# A nanobody against a DUF1266 domain-containing protein

The target is a DUF1266 domain-containing protein from Enterococcaceae, and the sequence shown may be one domain of it. The binder is a nanobody. Structures and outcomes alike are computed, and nothing on this page has been measured.

Target sequence: MIEEILSFALLAELELLTKSTYLEKLDSYFITNSNNDLLLELEFMYENTNDAINKIFNSYFDNLDLQLFGKLLFQNIESIYLSNEFTINEFAQKMYLLWNLYIPYPINEKEPFWTLSYADDCLSYGDEKQTRFLYEKTFNYYH

Starting design: DVQLQASGGGSVQAGGSLRLSCVASQNISNFKLMGWYRQVPGSQRERVALISGDRTKYAGSVEGRFTISRDNAKNSIYLQMNNLKPEDSAVYYCRALNTAIYWGQGTQVTVSS

Structure prediction before any mutation:
Amino acid sequence: MIEEILSFALLAELELLTKSTYLEKLDSYFITNSNNDLLLELEFMYENTNDAINKIFNSYFDNLDLQLFGKLLFQNIESIYLSNEFTINEFAQKMYLLWNLYIPYPINEKEPFWTLSYADDCLSYGDEKQTRFLYEKTFNYYH
Amino acid sequence: DVQLQASGGGSVQAGGSLRLSCVASQNISNFKLMGWYRQVPGSQRERVALISGDRTKYAGSVEGRFTISRDNAKNSIYLQMNNLKPEDSAVYYCRALNTAIYWGQGTQVTVSS
């Protein structure tokens, strides 16, 4: 539940999905979990996905299932990557922000999250082929 | 189909009070979440107050001044707004969630200094 909501909040904050898509996911969980106080707080935050991300990490940092979170996050990211909606440069910028700004230390330094930083470095040197390989390796980590 | 109708807006001097009402076309006992949002032109809608069962949440800027309540017999939620300030001026919208999302039409609140 919370891992998927966090994944959608991150994707919406990065403009990889719409905030309405995030709200639909949150609402679907709230309908069946209406007694959950964290979900009520997230519903109150509405479209403020930055507040939602911070609240979830601050409340669940030690209890977050990182394997499940990473799987759900990168499953959706892989689908977006394969859609070719974004250029490689646009996609890499979003992956760098995900790694550098939105996923807190030390989670962002764990496998496979750190690979997003390396993929961006490779692209900055003009090695798009290596960058794509590293993204695909990251997605395959959770297969 | 659920319709929400918001009313009770108006003009008031700072320090005054208003009571907003939101009447649903159907029984609200099944709604998991109801609330009030507000919007100033050129800005995004912001949360004001939510109610779910007996639990309530308020924006920090209105806490202690505003009270959300529900009356299931009248299929209504209310926002009692006390000690109003000019920064409370906005269009106020009610929202409800059961298996779908419903928004009311806005009601204008104007607070003059």

Residues are numbered sequentially along each chain, not by an antibody scheme.

## How the starting design sits

The modelled site is mostly helical, with target residues L23, D27, F30, I31, L40, E43 and F44, plus loop residues such as S34, N35 and Y46. It mixes greasy surface with acidic side chains.

In the binder, L33 (CDR1) rests on target F30 and E43, while K32 lies against F30 and S34. In CDR2, L50 and K57 both reach F44, and R55 pairs with the acidic D37 and hydrogen-bonds to the backbone of S34 and N35. In CDR3, L97 sits among D27, F30 and I31, next to R95, which forms salt bridges with D27 and E43. The framework adds R47 against F44, and Y37 and W103 against Y46.

## CDR3 and CDR2: positions 97, 57 and 58

Per the model, L to P at position 97 probably impairs recognition of the target, and by a large margin. In the reference, L97 fills a greasy patch made by target F30 and I31, beside D27. With proline the prediction no longer settles on a reliable placement. Proline is rigid and may not suit this stretch of the loop. The reference stays as it is.

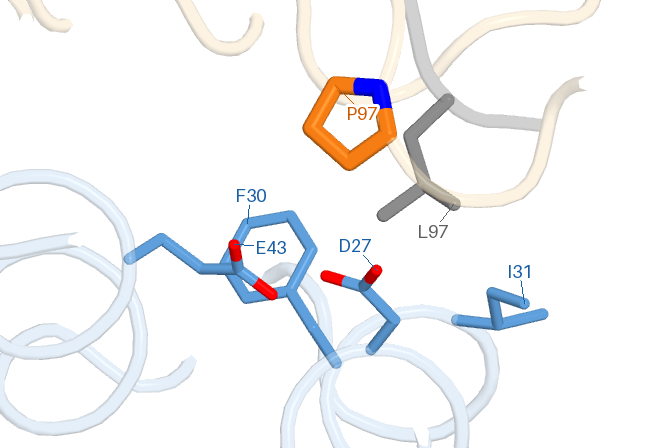
L97P laid onto the earlier design's pose, with the old side chain gray, the new one orange and target residues D27, F30, I31 and E43 blue. Dashes in these pictures mark polar contacts in a single prediction; the discussion ignores those that don't recur across predictions.

For the variant with K to S at position 57, the predicted strength of binding grows. K57 lies along target L40 and F44; the shorter S57 keeps only F44. The whole pose shifts: K32 gains a hydrogen bond to N35, and L33 and S52 now meet F44. In exchange, R47 leaves F44, L50 leaves E43, and R55 loses its bond to the backbone of S34. A small, uncharged side chain may simply let CDR2 settle differently on F44. This design becomes the reference.

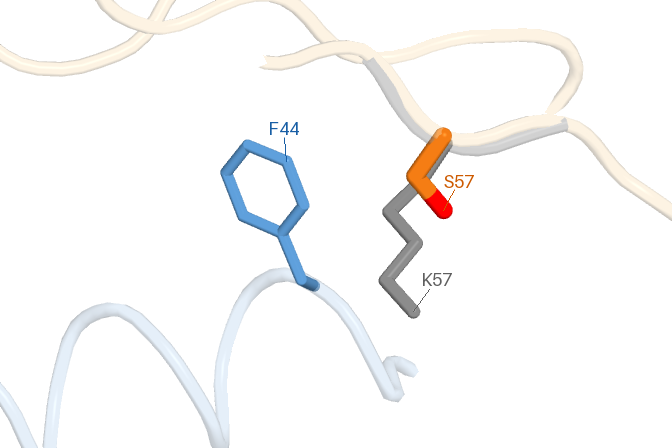
K57S near target F44, with the old binder laid onto the new pose.

The binder bearing L to I at position 97 performs about like the reference in the prediction. In the shifted pose L97 leans on target F30, and I97 does the same, while neighboring I101 picks up I31. The two side chains are equally greasy and alike in size, which probably explains the tie. The edit is not carried forward.

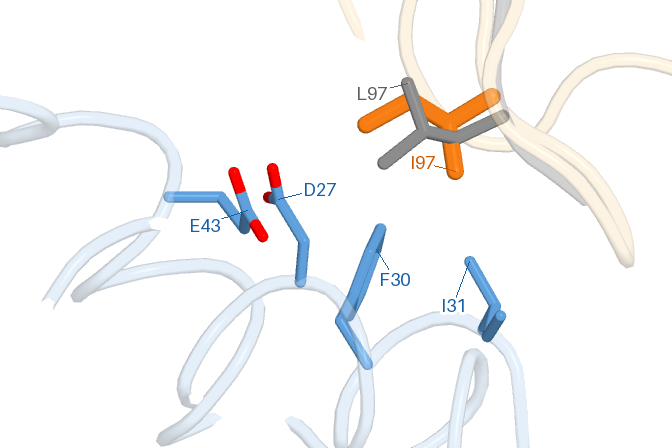
L97I with target residues D27, F30, I31 and E43.

Per the model, Y to V at position 58 probably enhances recognition of the target. Y58 has no lasting contact with the target, and V58 only grazes Y46, so the visible changes are elsewhere. Binder R47 now reaches L23 and forms a salt bridge with D27, and Q44 hydrogen-bonds to S20. Y37 gives up Y46 and I101 gives up D27. The opposite charges of R47 and D27 plausibly help, though why a change at 58 brings them together is not clear from the contacts. This design becomes the reference.

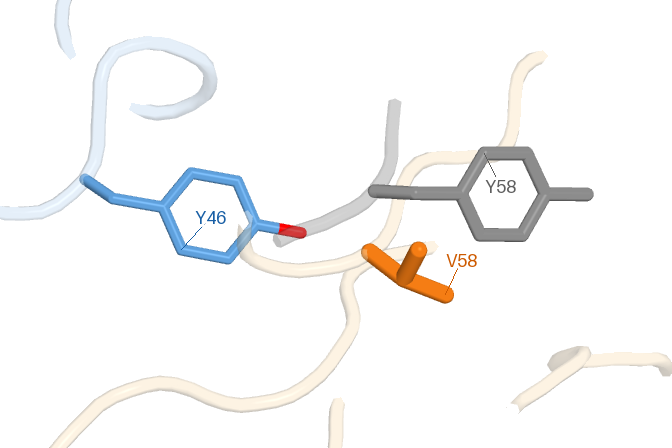
Y58V beside target Y46.

For the variant with L to F at position 97, the predicted strength of binding shrinks. L97 now touches target F30 and I31, and F97 touches both and D27 as well. More contact does not bring a better result here. The bulkier aromatic ring may fit less comfortably than leucine, but the contacts themselves do not show a cost.

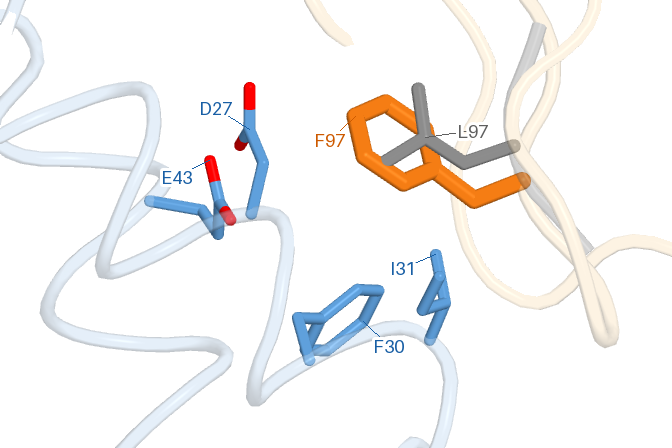
L97F with target residues D27, F30, I31 and E43.

## The F44 and Y46 surface: positions 33, 50, 52, 57 and 101

The binder bearing L to W at position 33, S to F at 52, S to A at 57 and I to H at 101 performs far below the reference in the prediction. Before the edits, L33 covers target F30, E43 and F44, S52 meets F44, and S57 hydrogen-bonds to Y46 through its backbone and its side chain. I101 makes only light contact with D27 and I31. Afterwards none of the edited residues has a dependable position. Two large aromatic side chains arriving together may crowd the site, but the edits came as a set and none can be singled out.

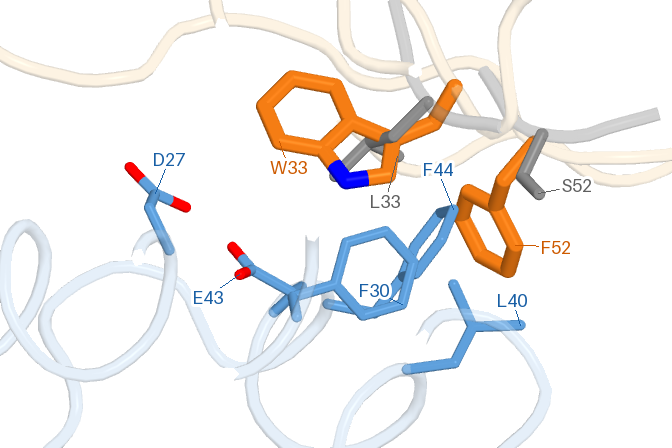
L33W and S52F laid onto the earlier design's pose, with target residues D27, F30, L40, E43 and F44.

Per the model, I to T at position 101 probably impairs recognition of the target, and severely. I101 brushes target D27 and I31; T101 still brushes D27 but misses I31. Farther away, L33 loses F44 and S57 loses a hydrogen bond to Y46. Threonine is more polar than isoleucine and may suit a spot beside I31 less well. Even so, such light contacts hardly account for so large a predicted drop. The reference stands.

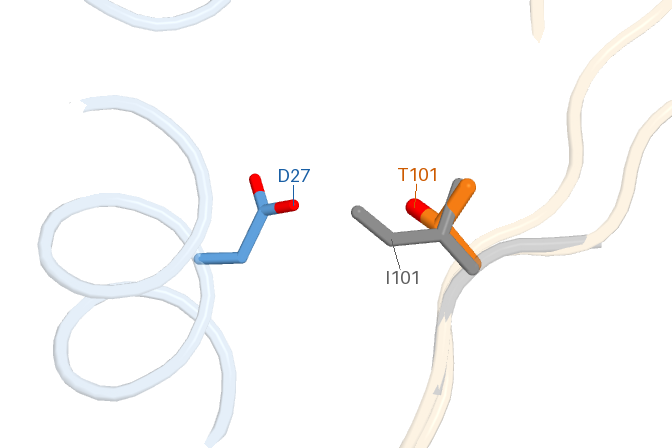
I101T near target D27, with the old binder laid onto the new pose.

For the variant with L to Y at position 50, the predicted strength of binding shrinks sharply. L50 rests on target F44 and Y46 and hydrogen-bonds to Y46 through its backbone. Y50 covers both residues and adds E43, yet that backbone bond is gone. So are the salt bridge from R47 to D27, the side-chain bond from S57 to Y46 and the contact between A59 and Y46. The larger ring probably disturbs its neighbors more than its own contacts repay.

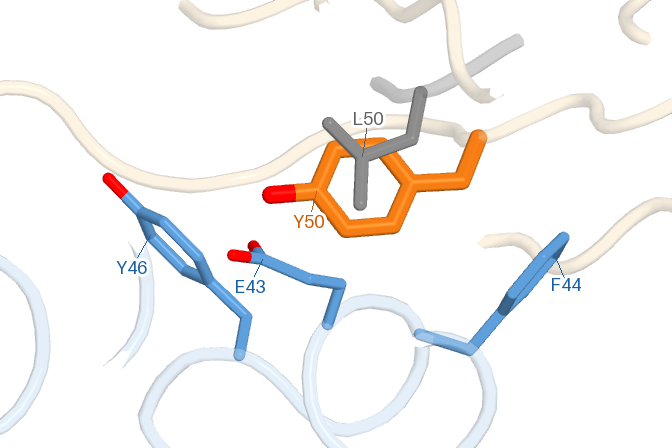
L50Y with target residues E43, F44 and Y46.

The binder bearing L to S at position 33 performs far below the reference in the prediction. L33 spans target F30, E43 and F44, whereas S33 only grazes F30. Although I101 regains D27, a short polar side chain probably cannot replace the greasy cover that leucine gives the two phenylalanines. The edit is dropped.

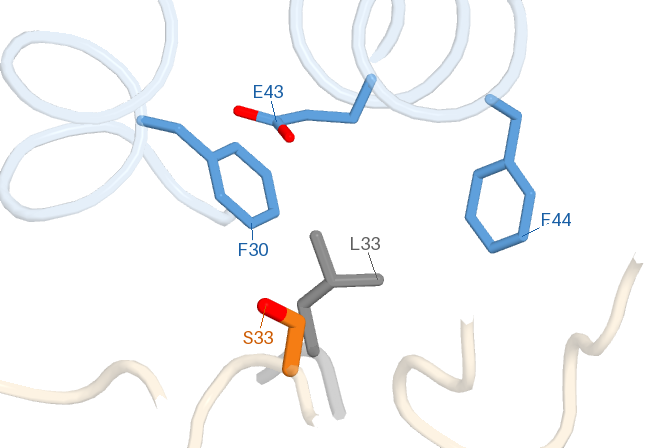
L33S with target residues F30, E43 and F44.

## The charged and polar rim: positions 95, 52, 55 and 32

Per the model, R to L at position 95 probably impairs recognition of the target, by a large margin. R95 forms a salt bridge with target D27. Leucine cannot, and the predicted pose is no longer trustworthy. Putting a greasy side chain beside an acidic residue may be part of the trouble. The reference is unchanged.

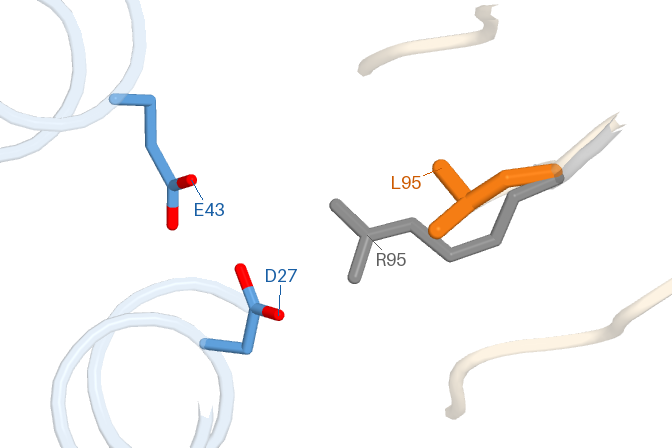
R95L laid onto the earlier design's pose, with target residues D27 and E43.

For the variant with S to A at position 52, the predicted strength of binding persists, roughly unchanged. S52 and A52 both rest against target F44. The serine hydroxyl makes no recorded bond to the target, so losing it probably matters little. The edit is not adopted on its own.

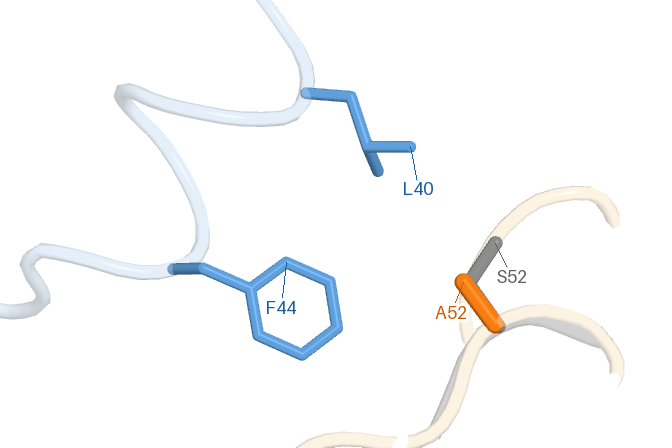
S52A with target residues L40 and F44.

The binder bearing R to A at position 55 performs below the reference in the prediction. In the current pose R55 pairs with target E41 and lies on F44. A55 keeps F44 but has no charge to offer E41, and the lost salt bridge is a likely reason for the decline.

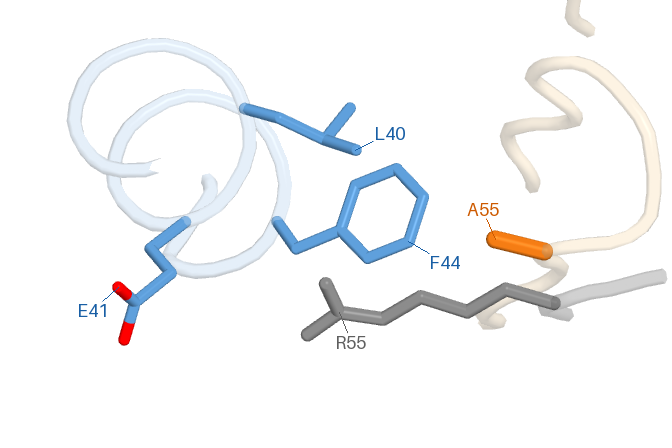
R55A with target residues L40, E41 and F44.

Per the model, K to H at position 32 probably leaves recognition of the target about as it was. K32 and H32 both sit against target F30 and S34; histidine adds a hydrogen bond to S34, and R47 gains contact with E47. These additions bring no clear predicted benefit, and the contacts do not say why. Lysine stays in the reference.

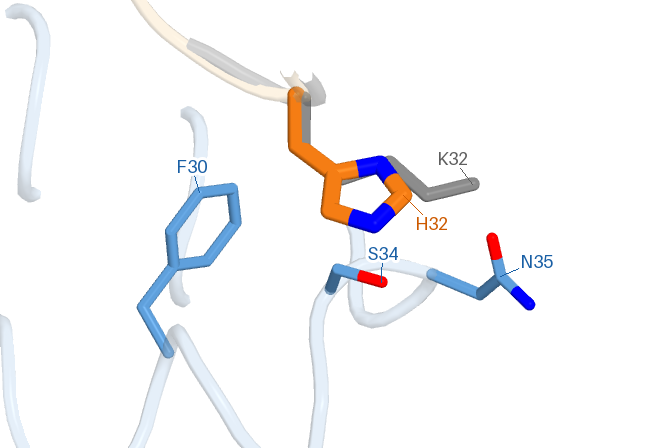
K32H with target residues F30, S34 and N35.

## CDR3 and CDR2 together: positions 52, 95, 97 and 101

For the variant with S to A at position 52, R to Y at 95, L to I at 97 and I to L at 101, the predicted strength of binding grows. A52 keeps target F44, I97 touches D27 as well as F30 and I31, and L101 brushes the same residues as I101 did. Y95 gives up the salt bridge with D27 and finds no lasting contact in its place. Elsewhere, Q44 reaches T18, R45 hydrogen-bonds to S20 through its backbone, and L50 meets E43.

S52A and L97I were each about neutral alone, so the gain may come from R95Y, I101L or the combination; the set does not separate them. All four edits enter the reference.

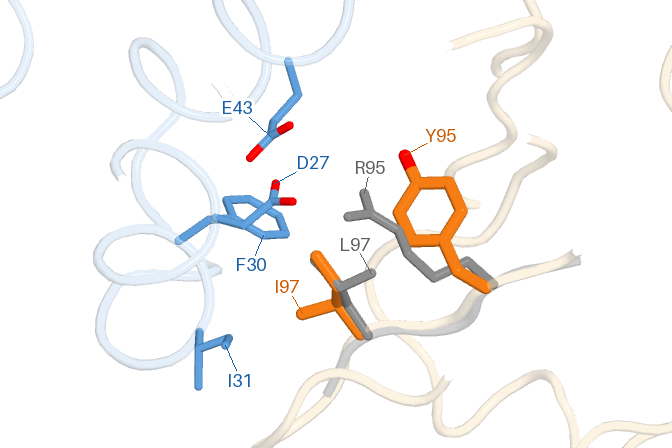
L97I and R95Y with target residues D27, F30, I31 and E43.

## Back to the center: positions 33, 50 and 52

The binder bearing L to I at position 33 performs below the reference in the prediction. I33 keeps target F30 and E43 and gains L40, but it loses F44, and Q44 loses its hydrogen bond to S20. Isoleucine is as greasy as leucine, so the difference probably lies in shape. Leucine stays.

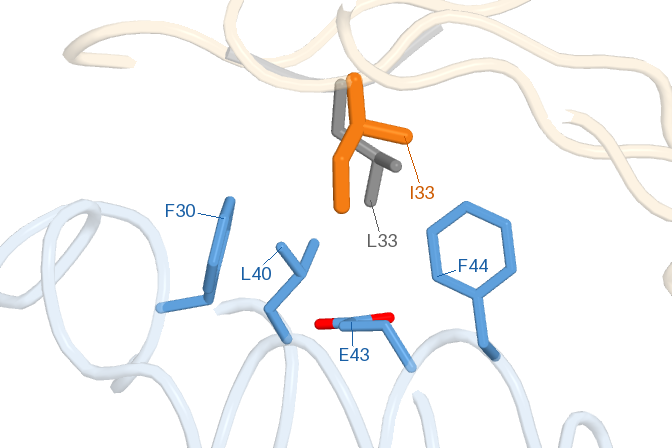
L33I with target residues F30, L40, E43 and F44.

Per the model, L to Y at position 50, now tried on the newer reference, probably impairs recognition of the target, again by a large margin. L50 covers target E43, F44 and Y46 and bonds to Y46 through its backbone. With tyrosine, no reliable placement emerges. The result agrees with the earlier background: the bulkier side chain seems poorly suited here.

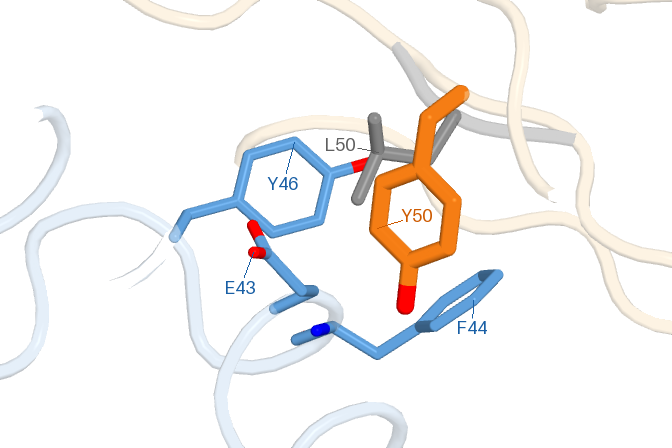
L50Y laid onto the earlier design's pose, with target residues E43, F44 and Y46.

For the variant with L to M at position 33, A to L at 52, T to I at 99 and A to S at 100, the predicted strength of binding shrinks sharply. M33 loses target F44, while L52 spreads over F30, L40 and F44. I99 and S100 merely brush I31, as their predecessors did. The framework contacts of Q44 and R45 with S20 disappear. The larger L52 may push the binder off its seat, but the edits cannot be told apart.

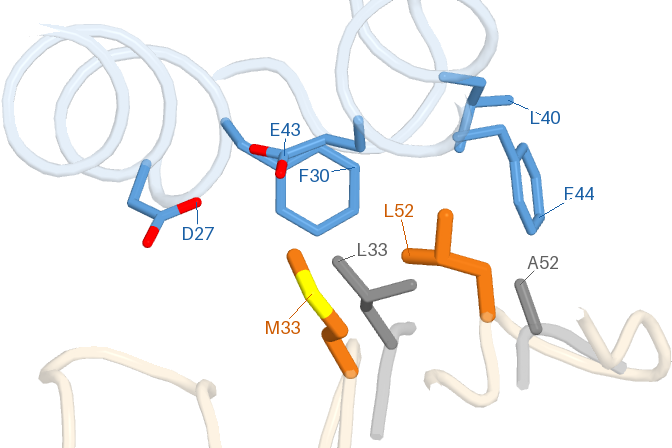
L33M and A52L with target residues D27, F30, L40, E43 and F44.

The binder bearing L to P at position 50, T to I at 56, S to Y at 57 and A to G at 100 performs far below the reference in the prediction. L50 and S57 both hydrogen-bond to target Y46 in the reference, whereas T56 and A100 make only glancing contact with F44 and I31. After the edits the model finds no dependable pose. Rigid proline and bulky tyrosine are both plausible causes, but no single edit can be blamed.

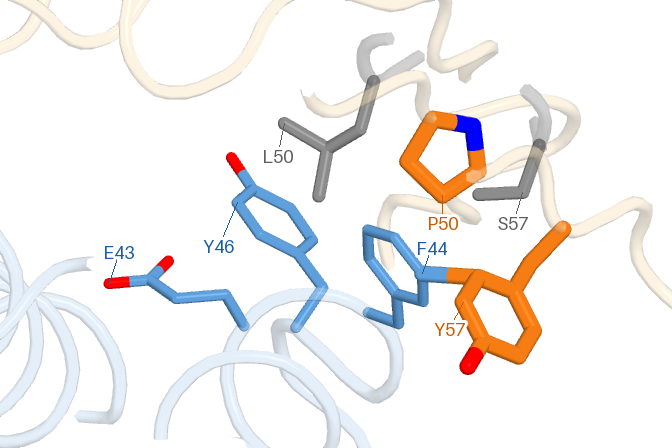
L50P and S57Y with target residues E43, F44 and Y46.

## The final design

The best design overall is the one that combines K57S and Y58V with S52A, R95Y, L97I and I101L. It is predicted to be far better than the starting design, and its modelled interface is confident.

Final design: DVQLQASGGGSVQAGGSLRLSCVASQNISNFKLMGWYRQVPGSQRERVALIAGDRTSVAGSVEGRFTISRDNAKNSIYLQMNNLKPEDSAVYYCYAINTALYWGQGTQVTVSS

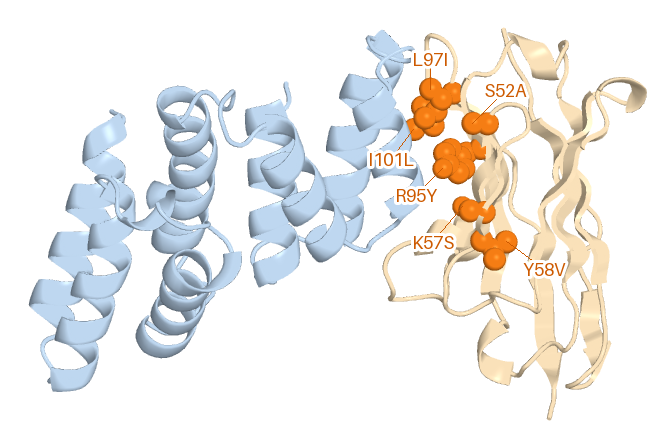
The whole final complex, with the target pale blue, the binder pale orange and the side chains that differ from the start shown as orange spheres.

## What this target wants from a binder

The predictions favor a greasy center. Leucine at position 33 covers target F30, E43 and F44; serine and isoleucine both do worse there, and sets containing tryptophan or methionine also fail. Leucine at 50 serves F44 and Y46, and tyrosine is rejected in both backgrounds. At 97, leucine and isoleucine look interchangeable against F30, while phenylalanine and proline are disfavored. Position 101 appears to want a greasy side chain, since threonine does badly; leucine is accepted there, though only as part of a set.

Around that center, small side chains do well in CDR2. Serine at 57 is favored over lysine and bonds to Y46 in the final model, and valine at 58 is favored over tyrosine. Serine and alanine are equivalent at 52, where larger residues appear only in failed sets.

Charge helps in particular places. Arginine at 55 is favored over alanine, and the framework's R47 pairs with D27 and E43 in the final model, although position 47 itself is never varied. At 95, leucine is a poor choice, but arginine is not essential, because tyrosine sits in the best design. Lysine and histidine look equal at 32.

The main things to avoid are bulk at 50, polar replacements at 33 and 101, and proline at 97. Added contact alone is a poor guide: F97 and the first Y50 both touch more of the target and are still predicted to bind less well.